Researcher: A histidine sits on one of the target's helices, with isoleucines close by and acidic residues around the edge of the site. The target is a Zn-dependent protease from Ahrensia, possibly just one domain of it.

Target sequence: MAIEDTTKDWADRFAPDITTLEGIAHLAYAALPQEFRTLTANVPIHISEFPSEDITDDLGLESPFDILGLFEGEGASGKWTPGKKSSGNKLTLFRRAILDYWCENDETLHDIITHIIINELGMHYGLSEIQIADIENALD

Starting minibinder: MSEARRRELERKLRALRAQRAEVRRRIEALEGKDPPAYIRAVKRYRIISLFISLTEHQLRKHQ

The predicted pose of the binder on its target:
């Protein structure tokens, strides 16, 4: 009975859509330490299906599945960031690549998206690799 | 997590770290010489770093 109930629940589900991933991203961001959220407060987080061909070509990626998220903008220090020529900071998560990673690995969507957010925003806002790792480990 | 899965993740992690080390060497060689190529290499370093972070998380979570 329990096995059949679980199977039936999945048989009627569609894959998580953009709206679902947006919700997960908002929850993941809200769970981050207050200091991190204050530092990164004005960065909109968007979901797209795939990166543009311009992004994949510019970064030398063999496949649009090779990147899970991309920060565009100057960050905190005005350092040059890859991607489009935009004056505003934004983080884009790539739904198809995220779902592909999710299918192949022993991770929840929440944890995958959390790690993307910490790594992309942390690095562009001046956190060291050690500080980023500390945040990731504290969330375990 | 099975021992076979742990070994697979450890192999993946070693490969990712080797790839990142190669990219780091490229970054060092490009510094001050070719700004577009330097910036692309830095971004590739960060992309690989994310996959390293996720792979390390799987190994910690499923010890």
């Amino acid at each position: 009975m329990a096995i059949e109930d679980t199977t039936k629940d999945w048989a009627d589900r569609f894959a998580p859509d953009i709206t679902t991933l947006e919700g997960i991203a908002h929850l993941a961001y809200a769970a981050l330490p207050q200091e991190f959220r204050t530092l990164t407060a004005n960065v909109p987080i968007h979901i797209s299906e795939f990166p543009s061909e311009d992004i994949t070509d510019d970064l030398g990626l063999e496949s649009p599945f090779d990147i899970l998220g991309l920060f565009e903008g100057e960050g905190a220090s005005g350092k040059w960031t890859p991607g489009k020529k935009s004056s505003g900071n934004k983080l884009t998560l790539f739904r198809r690549a995220i779902l592909d990673y999710w299918c192949e690995n022993d991770e929840t969507l929440h944890d995958i998206i959390t790690h993307i957010i910490i790594n992309e925003l942390g690095m562009h806002y001046g956190l060291s690799e050690i500080q980023i790792a500390d945040i990731e480990n504290a969330l375990d | 997590m099975s021992e076979a899965r742990r070994r697979e993740l450890e192999r993946k992690l070693r490969a990712l770290r080797a790839q990142r080390a190669e990219v780091r060497r490229r970054i060092e060689a490009l510094e001050g010489k070719d700004p577009p190529a330097y910036i692309r290499a830095v971004k590739r370093y960060r992309i690989i770093s994310l996959f390293i972070s996720l792979t390390e998380h799987q190994l910690r979570k499923h010890q």

How does the binder meet that histidine, H115?

Modeller: Its second helix lays L50, L54 and H57 against it, while its first helix reaches the target's loop around N105. All structures and binding outcomes here are predictions, with no measured affinity behind them. Each candidate is compared with the parent, the best design so far.

Researcher: What does I47L do, in the second helix?

Modeller: Predicted affinity decreases sharply. The binder's I47 rests against the target's I67, and with leucine the complex has no reliable pose. The two side chains are equally large and similarly greasy, so the position probably depends on shape, with isoleucine branching nearer the backbone.

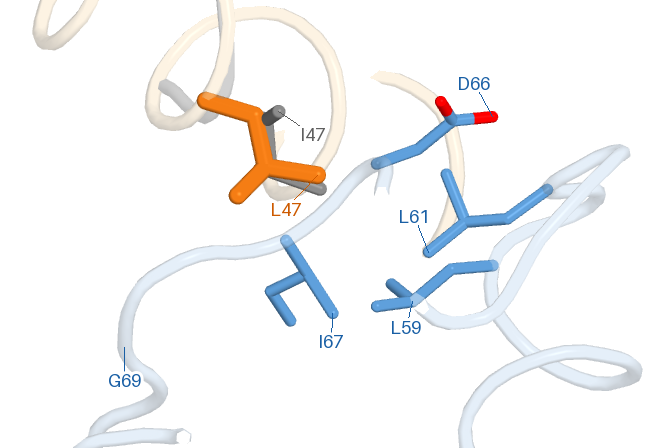
I47L near target L59, L61 and I67, with the old side chain gray, the new one orange and target residues blue. The close-ups each come from a single predicted structure, whose polar contacts are dashed; the text goes by what most predictions agree on, which may be fewer bonds.

Researcher: And Y45K+S53K+R60S, along the same helix?

Modeller: Expect a much weaker binder, with no dependable placement. In the parent, Y45 hydrogen-bonds to target E129, S53 to E136, and R60 to N137 while forming a salt bridge with D140. Lysines might seem suited to those acids, but charge alone apparently cannot replace these pairings. No single substitution can be blamed.

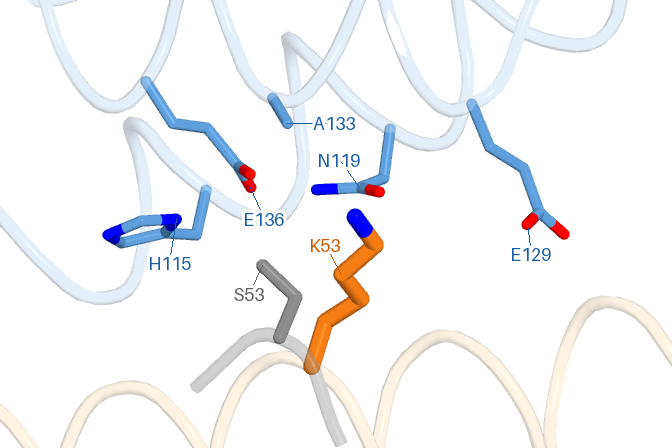
S53K with target H115, N119 and E136.

Researcher: What about K61F, near that helix's end?

Modeller: It brings a large decrease in predicted affinity. The lysine's salt bridge to target D111 gives way to a phenyl ring against D140, and binder R5 loses its hydrogen bond to the target's E104 backbone. An uncharged ring is probably a poor partner for this acidic rim.

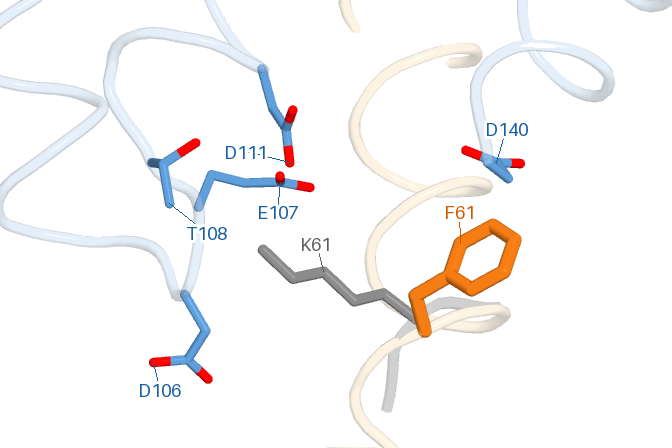
K61F with target E107, D111 and D140.

Researcher: How does K43R+R46F+L54I fare?

Modeller: This candidate is expected to be a far weaker binder. Locally it looks reasonable: R43 keeps target L59 and bonds to the F71 backbone, F46 touches H124 as well as M123, and I54 retains Y101 and H115. Elsewhere, binder R5, Y45 and H57 lose contacts with E104, E129 and E107, respectively. The helix may sit differently, outweighing the local gains.

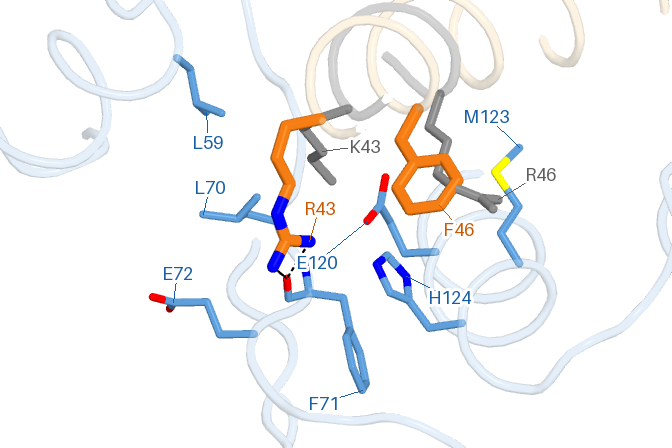
K43R and R46F with target L59, F71, M123 and H124.

Researcher: What comes of I39M+R44M+Y45F+R60E?

Modeller: Predicted affinity decreases greatly, and the binder's position becomes uncertain. Its I39 has no steady contact to lose. But methionine cannot reproduce R44's bonds to the target's L59 and G60 backbone, phenylalanine lacks Y45's hydroxyl for E129, and E60 would put an acid near D140. Any of these could contribute.

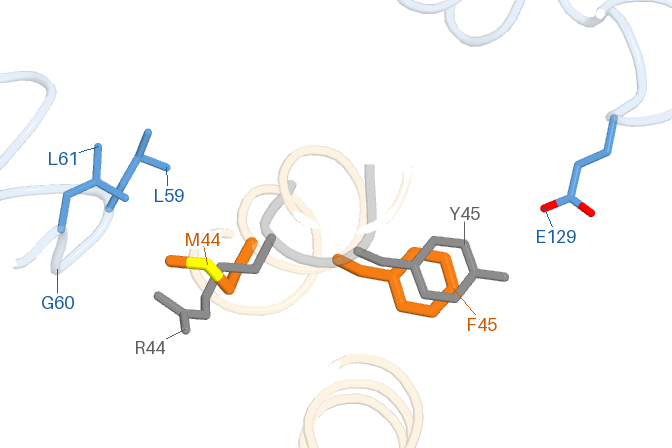
R44M and Y45F with target L59, G60 and E129.

Researcher: And I39Q+S49K+L54F?

Modeller: A much weaker binder is expected, with no trustworthy pose. In the parent, I39 makes no lasting contact and S49 only grazes target E129, whereas L54 nestles against Y101 and H115. A ring may crowd that space, though the accompanying substitutions leave this unproven.

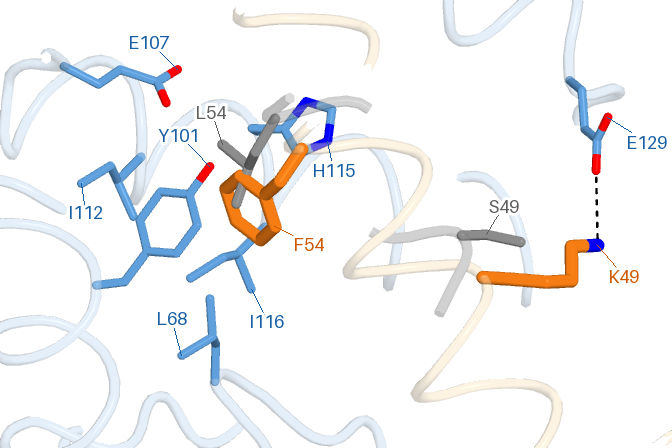
L54F and S49K with target Y101, H115 and E129.

Researcher: What happens with K12R+S49A+F51L+Q58N, which spans both helices?

Modeller: The decrease in predicted affinity is large. Binder F51 covers target D66, L68 and Y101, but leucine reaches only D66. The shorter N58 keeps glutamine's bond to N105 while losing Y101, D106 and E107. R12 merely brushes E104 instead of bonding to N105, and A49 has no steady partner. Binder R46 gains a salt bridge to E120, but L50 leaves L68, so thinner hydrophobic packing is a plausible cause.

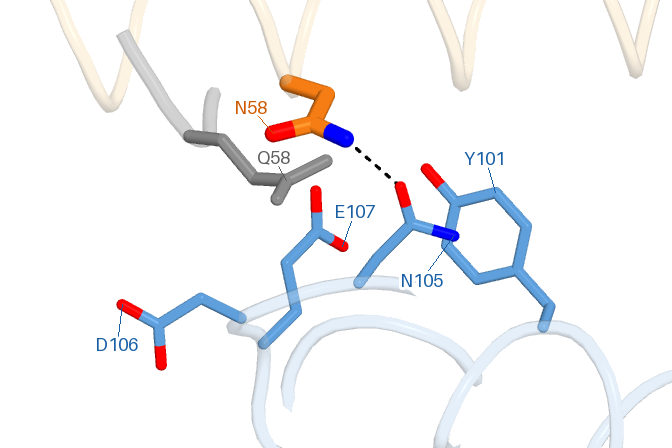
Q58N with target Y101, N105, D106 and E107.

Researcher: What does K43Q do alone?

Modeller: Predicted affinity increases, and this candidate becomes the parent. Glutamine lies against target L59 just as lysine does, and binder R44 actually loses its bond to the L59 backbone. The contacts don't explain the gain. Perhaps a neutral side chain is easier to bury beside a leucine.

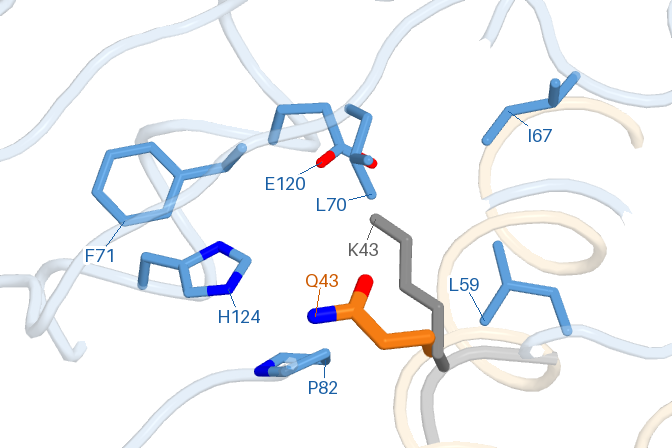
K43Q with target L59, L70 and P82.

Researcher: From there, how about R5N+K12R+P35I+Q43V?

Modeller: This is expected to be a stronger binder, and all four substitutions carry forward. In the first helix, N5 gives up arginine's bonds to target E104 and D106, while R12 keeps lysine's bond to N105. In the second, position 35 has no steady contact either way, V43 stays on L59, and Q58 loses its bond to N105. Valine may suit its hydrophobic neighbour, but the credit belongs to the set.

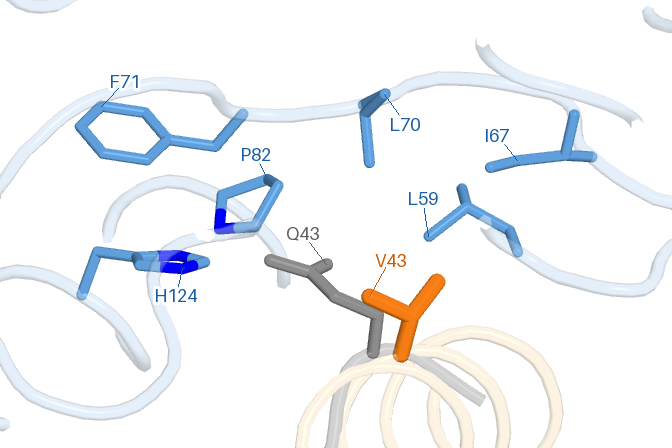
Q43V with target L59, L70 and P82.

Researcher: And N5R+R46S+Q58E?

Modeller: Predicted affinity increases, making this the new parent. The restored R5 hydrogen-bonds to target N105. Binder R46 by now engages F71, E120, M123 and H124; serine keeps M123, trades the E120 salt bridge for a hydrogen bond, and bonds through its backbone to N119. A small residue might let the helix settle closer. E58 loses glutamine's bond to Y101, and its backbone bonds to E107, but its charge lies unfavorably near D106 and E107. It may be tolerated rather than helpful.

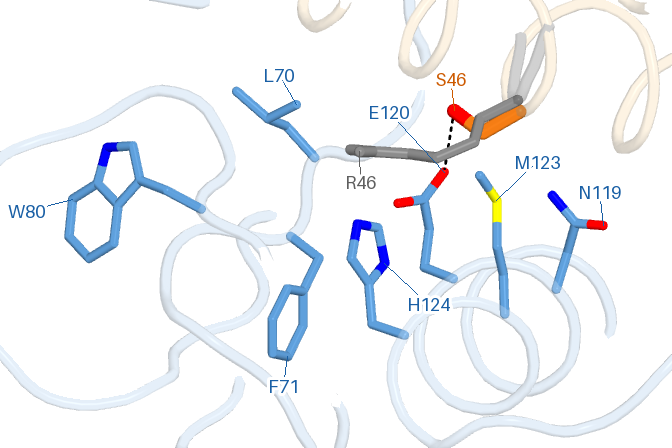
R46S with target N119, E120, M123 and H124.

Researcher: What is the result of R5P+R20F+F51A+E58Q?

Modeller: Predicted affinity decreases steeply. Q58 removes that charge conflict and touches target E107, but P5 loses N105, and F20 in the first helix only leans on E129 where arginine forms a salt bridge. A51 cannot reach L68 or Y101, and binder V43 and L54 lose L70 and I112, respectively. These losses could hide any benefit from Q58.

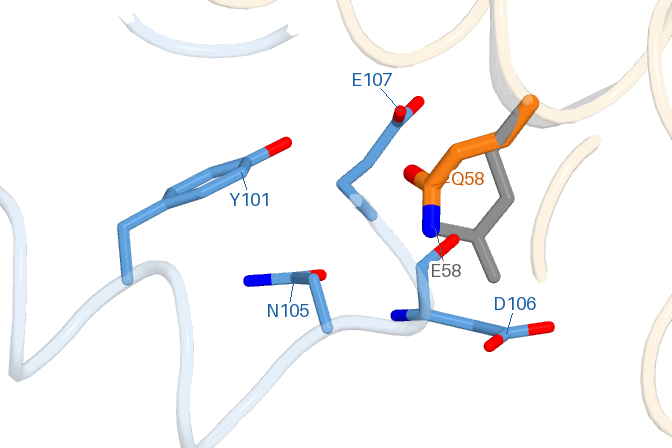
E58Q with target Y101, D106 and E107.

Researcher: How does R5M+R20L+V43L+F51L compare?

Modeller: It is expected to be a far weaker binder, and no convincing pose emerges. The hydrophobic replacements cannot make R5's bond to target N105 or R20's salt bridge to E129. Leucine also reshapes both V43, now fitted against L59, L70 and P82, and F51, on L68 and Y101. The effects can't be separated.

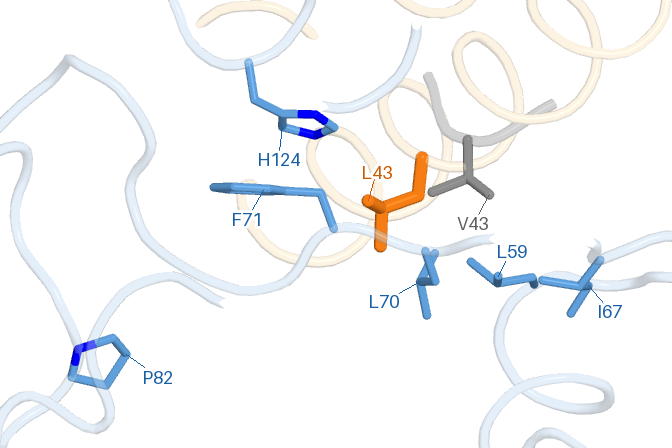
V43L with target L59, L70 and P82.

Researcher: What about Y38F+R44H+Y45P?

Modeller: Here predicted affinity decreases heavily. Binder Y38 and R44 only skim target K79 and G60; F38 has no steady contact and H44 skims L59. The clearer loss is Y45's packing on M123 and bond to E129, neither of which proline keeps. Proline may also distort the helix, consistent with binder V43 losing L70 and S46 losing its bond to E120.

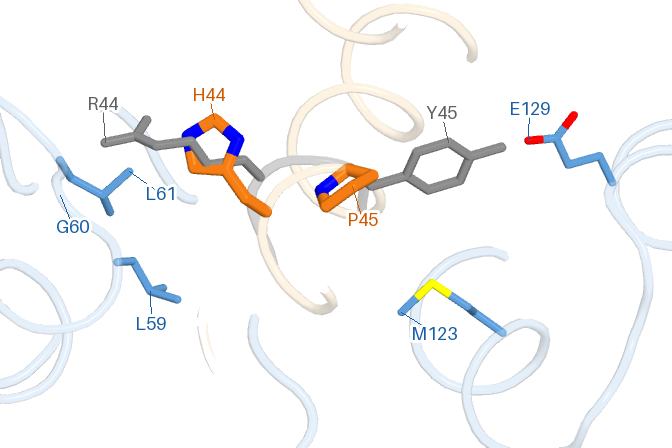
R44H and Y45P with target L59, G60, M123 and E129.

Researcher: And R5Q+R40Q+R60Q?

Modeller: The expectation is a much weaker binder. R5 bonds to target N105, R40 lies across D58 and L59, and R60 engages N137 and D140, yet none of the glutamines holds a steady contact. Binder L54 also leaves I112. Arginine's reach and charge likely matter on this acidic surface, though not necessarily at each position.

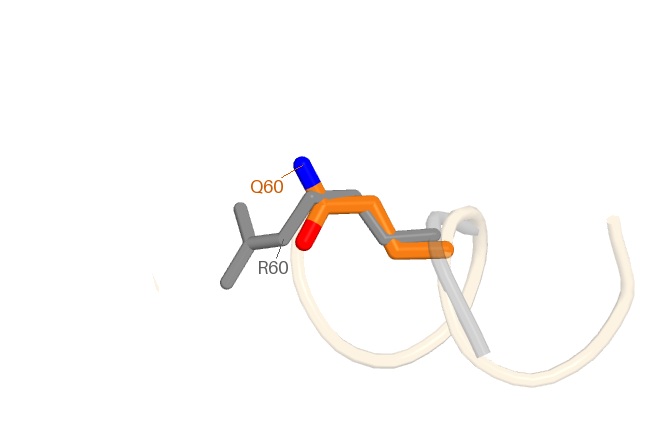
R60Q, with the old binder laid onto the new pose and no target residue near enough to draw.

Researcher: What does R5L+I39Y+R40H+L54F give?

Modeller: A large decrease in predicted affinity, without a reliable pose. Leucine cannot make R5's bond to target N105. The other substitutions put rings where I39 meets P82, R40 meets D58 and L59, and L54 fits among Y101, I112 and H115. Crowding is plausible, but the cause is unresolved.

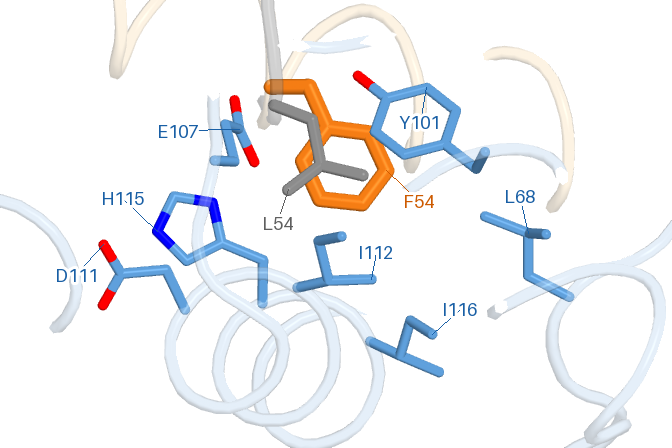
L54F with target Y101, I112 and H115.

Researcher: How about R12M+V43L+I47W+S53E?

Modeller: This one is expected to be a far weaker binder, with its placement in doubt. Methionine cannot replace R12's bond to target N105, and an acid at 53 would face serine's partner, E136. Positions 43 and 47 grow beside L59 and I67. Since even I47L is costly, tryptophan is a reasonable suspect.

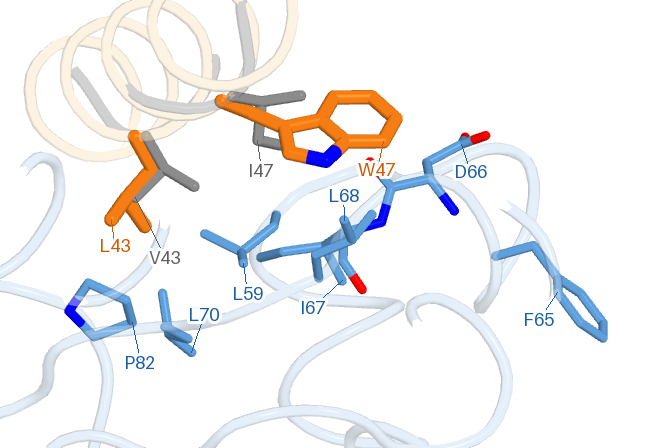
V43L and I47W near target L59, I67 and L70, with the variant laid onto the earlier design's pose.

Researcher: And V43L+S49H+F51D+L54W?

Modeller: Predicted affinity decreases drastically, and the complex has no dependable arrangement. Binder S49 only brushes target N119, so it has little to lose. However, D51 would bring charge to L68 and Y101, W54 adds bulk beside I112 and H115, and L43 alters the fit against L59. Together they probably spoil the hydrophobic face.

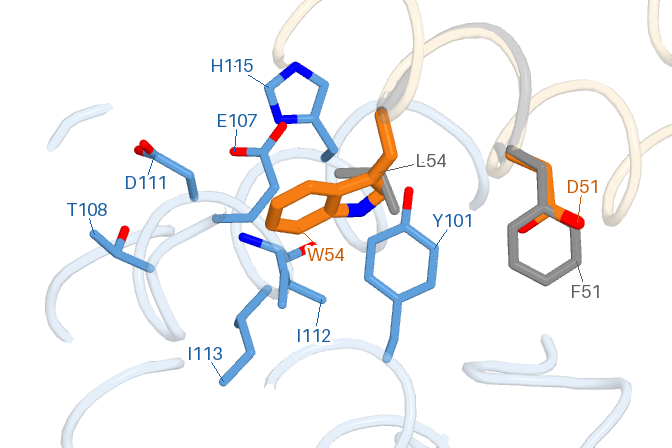
L54W and F51D near target Y101, I112 and H115, with the variant laid onto the earlier design's pose.

Researcher: Which design is best overall?

Modeller: The parent formed by N5R+R46S+Q58E. It differs from the start by K12R+P35I+K43V+R46S+Q58E, has a confidently modelled interface, and is expected to be a much stronger binder.

Final sequence: MSEARRRELERRLRALRAQRAEVRRRIEALEGKDIPAYIRAVVRYSIISLFISLTEHELRKHQ

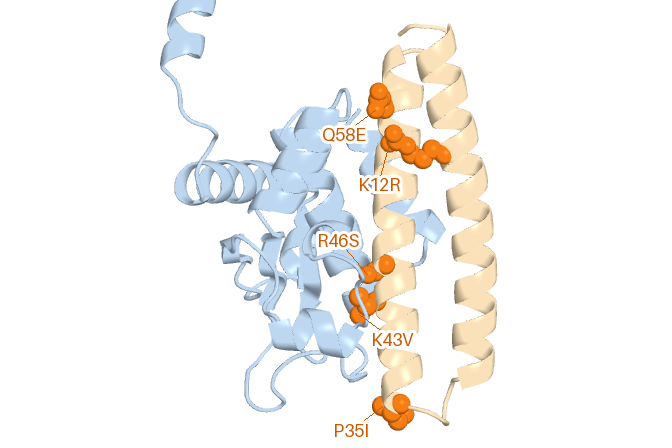
The whole final complex, with the target pale blue, the binder pale orange and side chains that differ from the start as orange spheres.

Researcher: So what does this target want from a binder?

Modeller: The predictions favor a closely fitted hydrophobic face on the second helix: V43 against target L59, L70 and P82, I47 on I67, L50 on L68, H115 and I116, F51 on L68 and Y101, and L54 among Y101, I112 and H115.

Around it, they favor hydrogen bonds from binder Y45 to target E129, S46 to E120, S53 to E136 and H57 to E107. Positive side chains suit the rim: binder R20 and R24 at E129, R40 by D58, R60 at D140 and K61 at E107, with R5 and R12 bonding to N105.

They disfavor reshaping I47, putting a ring at 61, or keeping lysine at 43. On evidence from combined substitutions only, they also argue against shrinking or charging F51, enlarging V43 or L54, and replacing Y45 or R60.